The target was the ribonuclease VapC from Chloroflexota, possibly a single domain of the full protein. The site lay across neighboring helices and the loops beside them, and combined hydrophobic patches with polar side chains and exposed backbone.

Target sequence: MPNGTPQILVDASYLVALGYPRDRNHEKAKAFTATHETGLLIPDVVLVEAIYNLQRLGGTAAMVRFSNLLAAQTPQFVALSVVDFARAVALMDRYRDAELDFVDCCLTALAERLNITHICTFDRRDFAMIRPLHAEYFDLLP

Starting antibody Fv: VH: EVQLQQSGAELVKPGASVKLSCTASGFTITNVFIHWVKQRPEQGLEWIGRIITYNGDTKYDPKFQGKATITADTSSNSAYLQLSSLTSEDTAVYYCSRIFFLIGTSYWGQGTLVTVSA VL: DIQMTQSPSSLSASLGGKVTITCKASQDVLLVLAWYQHKPGKGPRLLIHYSSLLPPGIPSRFSGSGSGRDYSFSISNLEPEDIATYYCLQNYQEVTFGGGTKLEIK

Predicted structure:
């Protein structure tokens, strides 16, 4: 296992599934997290989307609970760079017919820059169609 | 099923060192937290420290800094606690555990008794 | 560097009764607090996490509440198997246990 940098990027669908017990993927998210308590990299743009959705679905109490428990577990965050932003916009234009959202394209740009091929997501359709520059396709988890 | 199996009881002399093991079954330790906890006779539970097995990062309670060393070996699926310069104050039961409250995880080993006696 | 003050250190109660144990933290622990049951010869058992959440399989006669620095744990309808020592645990900054409460049932 490489030291330092996690090799799995997560998206908002995974975090929402983990933090919202009524999500249809909640049990799958818990089962995956039970073997991956660490080693996950969370983009800042993903946090914004996940926290917004947790508050909308479960109210402020659910959002605060998830956030307090996550922060207590030494999470690893990564920030979007200007280069990542420019690449994400290019991806949005390239895949304009699929109408991929900005956060998915940011994840792809980050994965390319960091040389990461594993994406932890329940939004498989969008990521299955993306052909990143550094690999033939993403390996989707769980 | 998920289990943490700890090594057997130790009888050691003051000034020596001892290394306790904690072996996982039902999961691999590659991406988890492993904690170590001490309980002296007739005393409460004390947190010693933890390791993030993915990268080997450790944190210790200040009382155990320099006394305890926590390591992990993914090839043997095990974590270890080494105690140095043993004194009678180190006579205790030592537990390893998996604690991760984001999903409510709590698994504990059976404990290992260390007795420090001249 | 968080200290947890647990009260009382021991207590005795009747079968079917109710007991309440408290923990006070030296600083706000943001609800990241758990309660454990510990019996001789076994590892501790998680009863409550995040102040008030019961893991699957924990009977509802166990309950927890509190916020900030002040937390409470209660057992109702006491049963003989509840004879144990109970600990609070904060996980806001790493881990600190309370001093424990020995429960006897007469």
């Amino acid at each position: 296992m490489p030291n330092g940098t996690p090799q799995i990027l997560v998206d908002a669908s995974y975090l929402v599934a983990l933090g919202y017990p009524r999500d249809r993927n909640h049990e799958k998210a818990k089962a995956f997290t039970a073997t991956h308590e660490t080693g996950l990299l969370i983009p800042d743009v993903v946090l914004v989307e996940a926290i917004y959705n947790l508050q909308r679905l479960g109210g402020t109490a659910a959002m605060v609970r998830f956030s307090n428990l996550l922060a207590a577990q030494t999470p690893q965050f990564v920030a979007l760079s200007v280069v990542d932003f420019a690449r994400a916009v290019a991806l949005m234009d390239r895949y304009r017919d699929a109408e991929l959202d900005f956060v998915d394209c940011c994840l792809t740009a980050l994965a390319e820059r960091l040389n990461i091929t594993h994406i932890c997501t329940f939004d498989r359709r969008d990521f299955a169609m993306i052909r990143p520059l550094h690999a033939e396709y993403f390996d989707l988890l769980p | 099923e998920v289990q943490l199996q700890q090594s057997g009881a130790e009888l050691v002399k003051p000034g020596a060192s001892v290394k306790l093991s904690c072996t996982a079954s039902g999961f691999t330790i590659t991406n988890v937290f492993i904690h170590w906890v001490k309980q002296r006779p007739e005393q409460g539970l004390e947190w010693i420290g933890r390791i993030i097995t993915y990268n080997g990062d450790t944190k210790y309670d200040p009382k155990f800094q320099g006394k305890a060393t926590i390591t992990a070996d993914t090839s043997s699926n095990s974590a270890y606690l080494q105690l140095s310069s043993l004194t009678s104050e180190d006579t205790a039961v030592y537990y390893c555990s998996r604690i991760f409250f984001l999903i409510g995880t709590s698994y504990w080993g059976q404990g290992t008794l260390v007795t420090v006696s001249a | 560097d968080i200290q947890m003050t647990q009260s009382p250190s021991s207590l005795s109660a009747s079968l079917g009764g109710k007991v309440t144990i408290t923990c006070k933290a030296s600083q706000d622990v943001l609800l990241v607090l758990a309660w454990y049951q510990h019996k001789p010869g076994k590892g501790p058992r998680l009863l409550i996490h995040y102040s008030s959440l019961l893991p699957p399989g924990i009977p509802s006669r166990f309950s927890g509440s509190g916020s900030g620095r002040d937390y409470s744990f209660s057992i109702s309808n006491l049963e003989p198997e509840d004879i144990a020592t109970y600990y609070c645990l904060q996980n806001y900054q790493e881990v600190t246990f309370g001093g424990g409460t020995k429960l006897e049932i007469k």

No binding measurements entered this work, and every structure and outcome was a computed prediction. Numbering ran sequentially along each chain rather than by an antibody scheme. Binder residues are prefixed VH or VL, and unprefixed residues belong to the target.

In the starting model, CDR-H1 lay along the loop from His36 to Thr38, CDR-H3 reached the helical surface around Leu18, Thr33 and Leu69, and VL met the helix bearing Asn68. Each candidate was built on, and compared with, the best design so far, termed the incumbent.

The first candidate, VH F33L with VL V32A, likely disfavored complex formation by a wide margin. VH Leu33 kept the backbone hydrogen bond to Glu37 and packed against that residue, but gave up the ring's contacts with Thr38 and Gln73. VL Ala32 lost the packing on Asn68 and merely grazed Ala72, while CDR-H2 also shed contacts. Both smaller side chains may have left gaps, but their effects could not be separated. The starting design remained the incumbent.

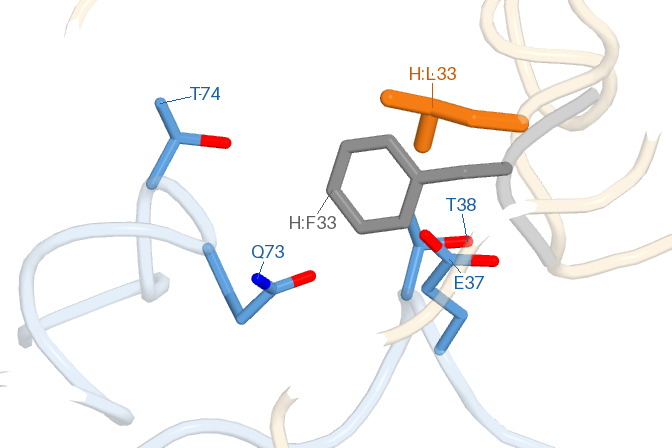
VH F33L near Glu37, Thr38, Gln73 and Thr74, with the old side chain in gray, the new one in orange and target residues in blue. The close-ups each come from a single predicted structure, whose polar contacts are dashed; the text follows the consensus of the predictions, so the two can differ.

The model indicated that VH R98Y greatly weakened the interface. VH Arg98 had formed a salt bridge with Glu37 and a hydrogen bond to the backbone of Ala34. The tyrosine variant could not be placed with confidence, so its contacts were unknown. A rigid, neutral ring presumably could not replace a long, positively charged donor, and arginine was retained.

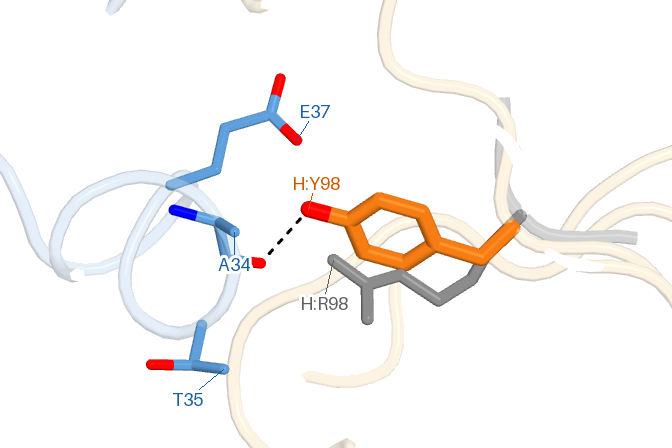
VH R98Y with Ala34, Thr35 and Glu37.

Per the model, VH V32L probably enhanced recognition of the target. Valine had packed on Glu37 alone, whereas leucine also reached Thr35 and made a backbone hydrogen bond to Thr38. Neighboring VH Phe33 gained packing on Glu37. The longer side chain appeared to fill spare room beside the loop, and this candidate became the incumbent.

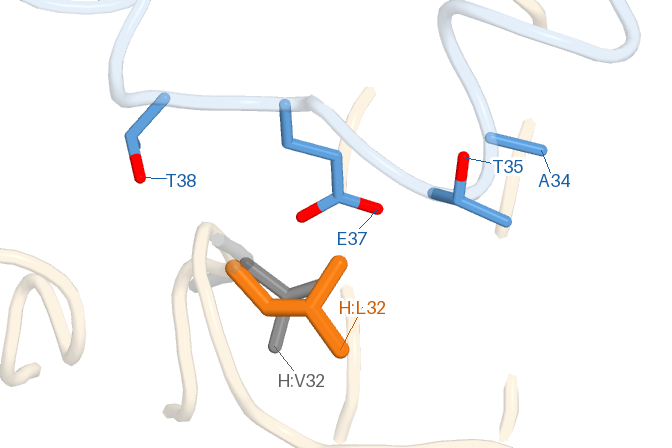
VH V32L with Ala34, Thr35, Glu37 and Thr38.

The modeled complex suggested that VH I52L loosened binding relative to the incumbent. Both isomers packed on Thr38, so the contacts did not explain the loss, and the substitution was dropped.

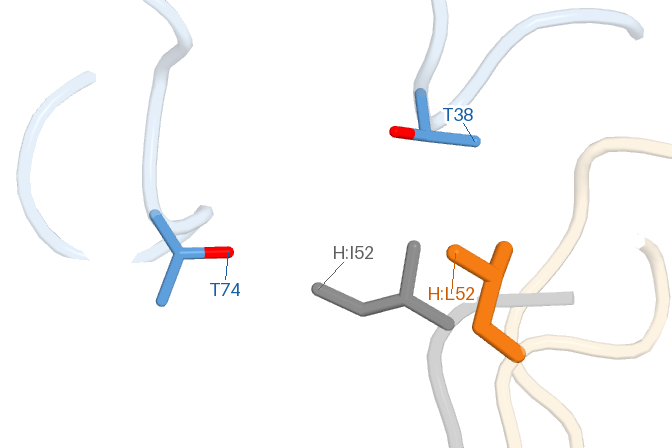
VH I52L with Thr38 and Thr74.

One would expect the variant combining VH N31G and VL N91Y to bind much more weakly than the incumbent. VH Gly31 preserved the backbone hydrogen bonds to Glu37 and Thr38 but lost the asparagine's packing on His36 and Thr38. VL Tyr91 traded a hydrogen bond to Gln73 for packing on Leu69 and Ala72, and VH Ile103 lost contact with Thr33. Added flexibility in CDR-H1 or added bulk in CDR-L3 could have been responsible. Neither substitution was kept.

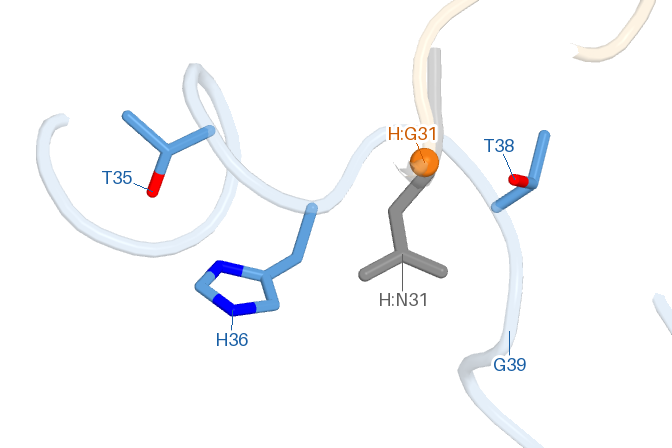
VH N31G with Thr35, His36, Thr38 and Gly39.

Checked in silico, VH F101Q looked like an improvement. Glutamine, like phenylalanine, made only marginal contact with Leu69 and Gln73. Elsewhere, VL Val32 gained packing on Ala72 and VH Leu102 lost it on Leu70. These shifts offered no clear explanation, although a polar residue may have suited a position where the ring buried little target surface. The candidate became the incumbent.

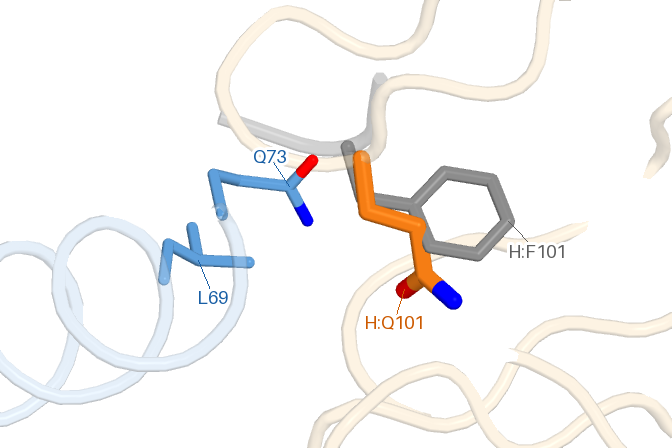
VH F101Q with Leu69 and Gln73.

Together, VH I52N and VL L53D likely favored complex formation. VH Asn52 kept the packing on Thr38 and added a hydrogen bond to it. VL Asp53 formed a salt bridge with Arg65, which leucine had only brushed. The backbones of VH Thr30 and VH Thr53 gained hydrogen bonds to Asn3, and VH Asn31 gained one to the Thr38 backbone. In exchange, VH Phe33 left Gln73 and Thr74, and VH Tyr54 left Pro6. Each substitution gave a polar target residue a complementary partner, but neither could be credited alone. Both were carried forward in the new incumbent.

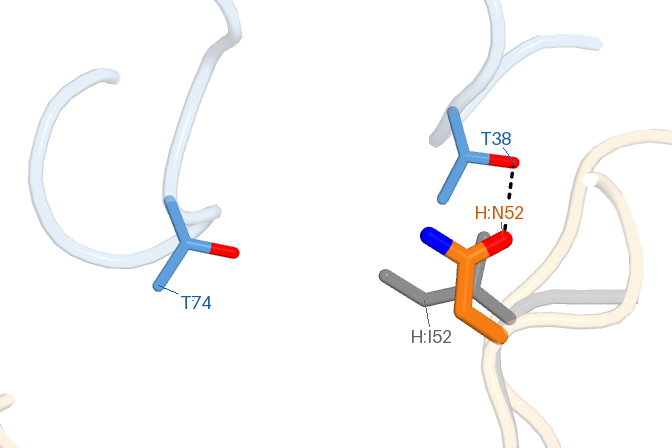
VH I52N with Thr38 and Thr74.

According to the model, VL Y50L severely weakened the interface. Tyrosine had packed on Arg65 and Leu69 and hydrogen-bonded to Asn68, whereas leucine kept only the Leu69 contact. VL Leu30 also lost its backbone hydrogen bond to Asn68, and VH Leu102 lost Leu18 and Phe66. The ring and hydroxyl may therefore have helped seat both chains against the helix. Tyrosine was retained.

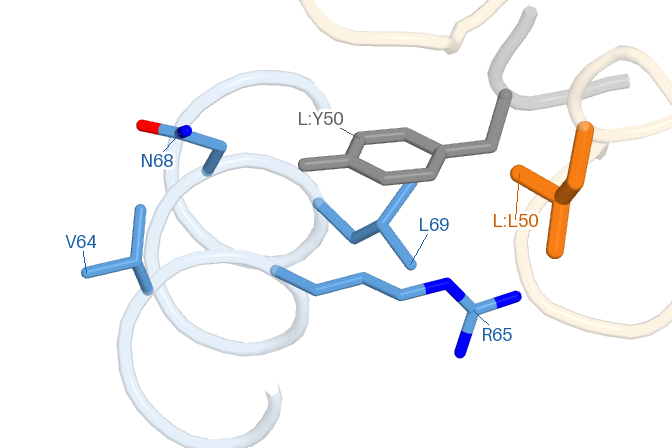
VL Y50L with Val64, Arg65, Asn68 and Leu69.

VH F100N probably left recognition of the target intact, by the model's account. Phenylalanine had packed on Thr33, Glu37 and Gln73. Asparagine contacted just Glu37 but added a hydrogen bond to it, while VH Leu102 picked up Leu70 and Gln73 and VH Tyr54 picked up Thr38. These gains plausibly offset the lost ring, and the incumbent stood.

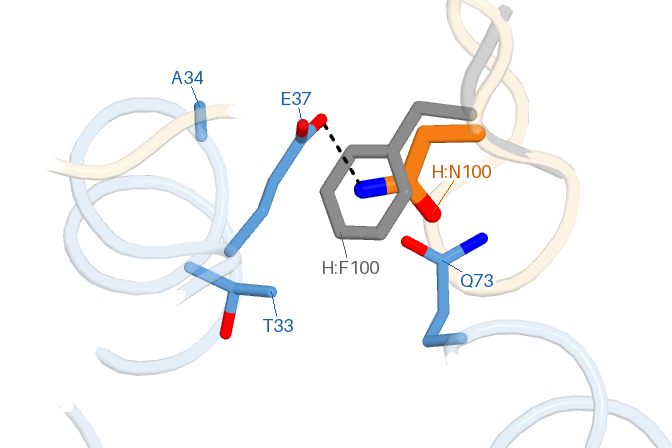
VH F100N with Thr33, Ala34, Glu37 and Gln73.

The modeled complex suggested that VH T53V with VL D53N did not appreciably change binding. VH Val53 kept the hydrogen bond to Asn3, which came from the backbone and needed no hydroxyl. VL Asn53 replaced the salt bridge to Arg65 with a hydrogen bond, and VH Asn55 lost its packing on Pro2. Unless the substitutions offset each other, a neutral polar partner seemed sufficient for Arg65. Neither was adopted.

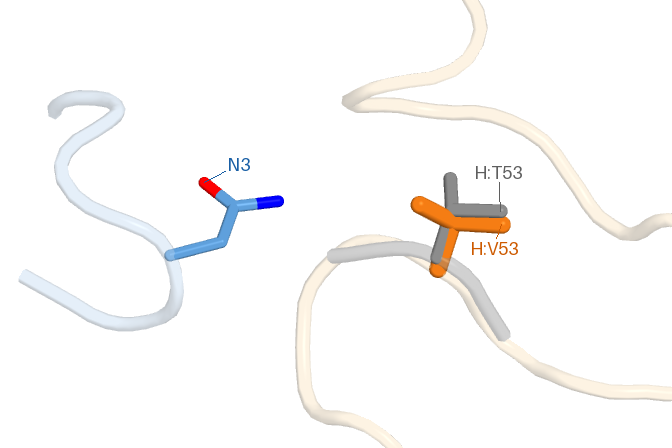
VH T53V with Asn3.

The VL H49Q variant would be expected to bind about as tightly as the incumbent. This framework position barely reached Arg65 with either side chain, consistent with a peripheral role. New contacts from VH Leu102 to Leu70 and from VL Asn91 to Gln73 brought no evident benefit, and histidine stayed.

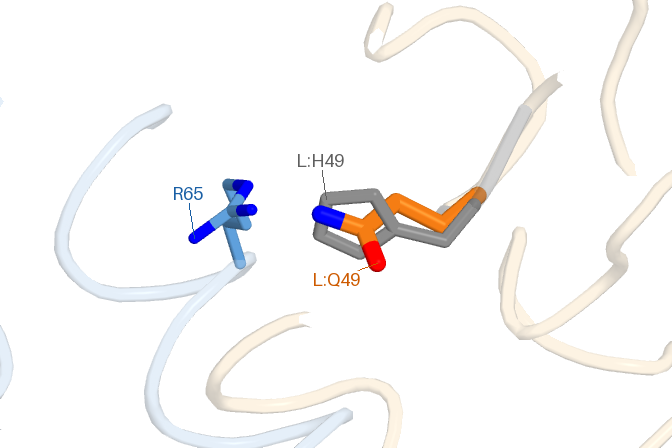
VL H49Q with Arg65.

Evaluated in silico, VH T53S with VH I99D looked like a step down. VH Ser53 lost the backbone hydrogen bond to Asn3. VH Ile99 had made no steady target contact, but the aspartate lay at the edge of contact with Glu37. VH Arg98 lost its salt bridge to that residue and VH Leu32 its packing, despite some packing gained by other residues. The new carboxylate may have repelled Glu37 or competed for the arginine, though the serine could also have contributed. The pair was rejected.

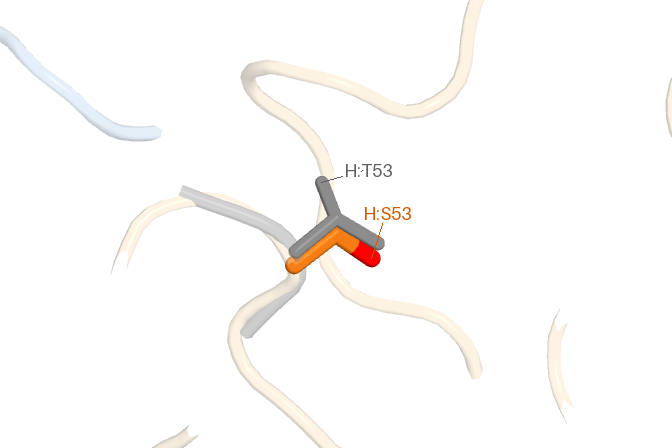
VH T53S, with no target residue close enough to be drawn.

VH F33Y likely left complex formation unaffected. Tyrosine preserved the backbone hydrogen bond to Glu37 and the packing on Thr38. It added packing on Glu37, which VH Leu32 lost, and hydrogen bonds to Thr74 and the Gln73 backbone. Those bonds may only have repaid the cost of removing water from the hydroxyl. The incumbent kept phenylalanine.

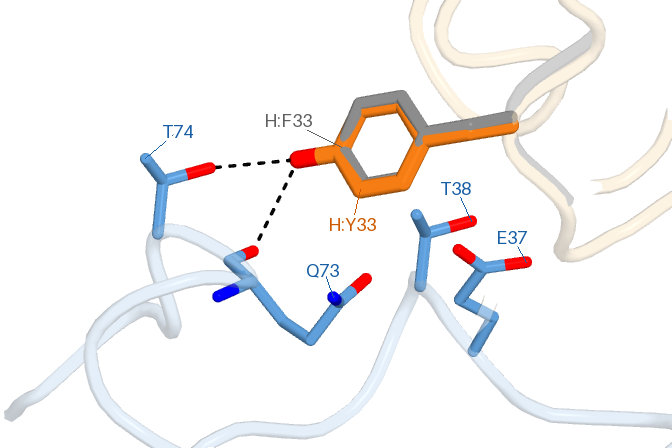
VH F33Y with Glu37, Thr38, Gln73 and Thr74.

The model indicated that VH T30S left the interface about as strong as before. Serine maintained the backbone hydrogen bond to Asn3 but lost the packing on Thr5, implying that the threonine methyl contributed little. The incumbent was unchanged.

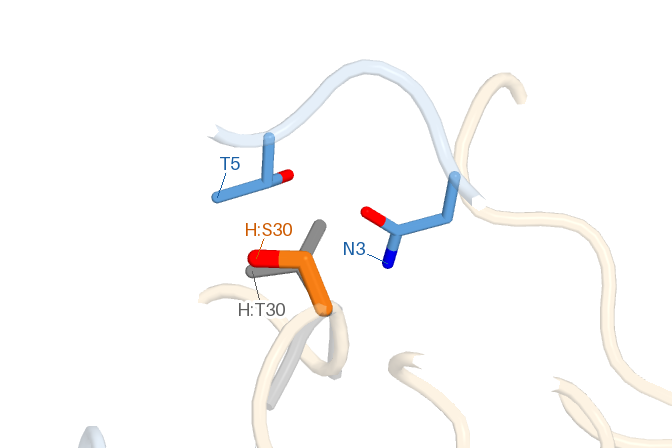
VH T30S with Asn3 and Thr5.

Per the model, VH L102G probably made little difference to recognition of the target. Leucine had packed on Leu18, Phe66 and Leu69, whereas glycine only skimmed Leu69 and Gln73. VH Phe33 gained packing on Glu37, but the contacts did not explain why losing so much hydrophobic surface was tolerated. The substitution was not adopted.

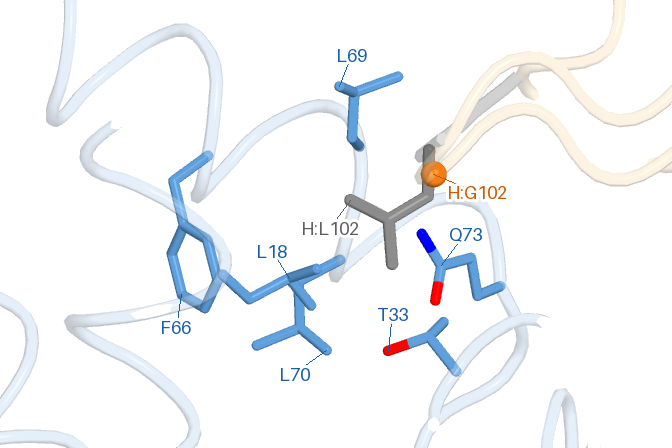
VH L102G with Leu18, Thr33, Phe66, Leu69, Leu70 and Gln73.

The best design overall thus carried VH V32L, VH I52N, VH F101Q and VL L53D. It was predicted to be far better than the starting design, and its interface was modeled with confidence.

Final Fv: VH: EVQLQQSGAELVKPGASVKLSCTASGFTITNLFIHWVKQRPEQGLEWIGRINTYNGDTKYDPKFQGKATITADTSSNSAYLQLSSLTSEDTAVYYCSRIFQLIGTSYWGQGTLVTVSA VL: DIQMTQSPSSLSASLGGKVTITCKASQDVLLVLAWYQHKPGKGPRLLIHYSSDLPPGIPSRFSGSGSGRDYSFSISNLEPEDIATYYCLQNYQEVTFGGGTKLEIK

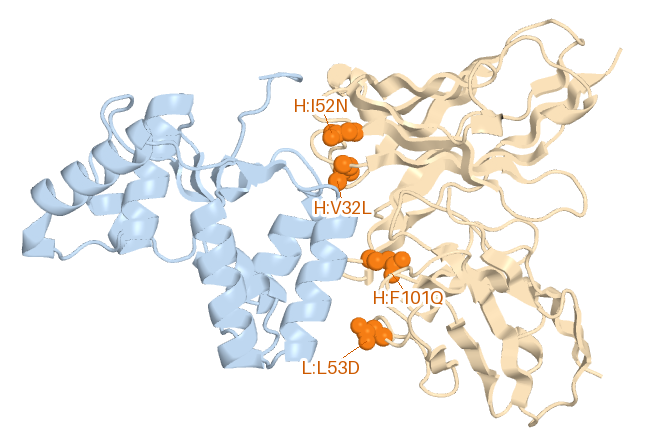
The final complex, with the target in pale blue, the binder in pale orange and side chains differing from the start as orange spheres.

Overall, the predictions favored a binder that gripped both the loop around Glu37 and the helix around Asn68. The clearest requirements were a long, positively charged side chain at VH 98, engaging Glu37 and the Ala34 backbone, and a hydrogen-bonding aromatic at VL 50, spanning Arg65, Asn68 and Leu69. Along the loop, they favored leucine over valine at VH 32 and accepted either phenylalanine or tyrosine at VH 33, supported by backbone hydrogen bonds from CDR-H1. Polar partners for Thr38 at VH 52 and for Arg65 at VL 53 were favored as a pair, and glutamine was preferred to phenylalanine at VH 101. VH 30, VH 100, VH 102 and VL 49 tolerated the substitutions tried, so extra contacts did not reliably mean tighter predicted binding.

The predictions argued against replacing VH Arg98 with tyrosine, or VL Tyr50 or VH Ile52 with leucine. With less certainty about the individual cause, they also disfavored shrinking VH 33 and VL 32 together, pairing glycine at VH 31 with a bulky ring at VL 91, and combining serine at VH 53 with an acidic residue at VH 99, close to Glu37.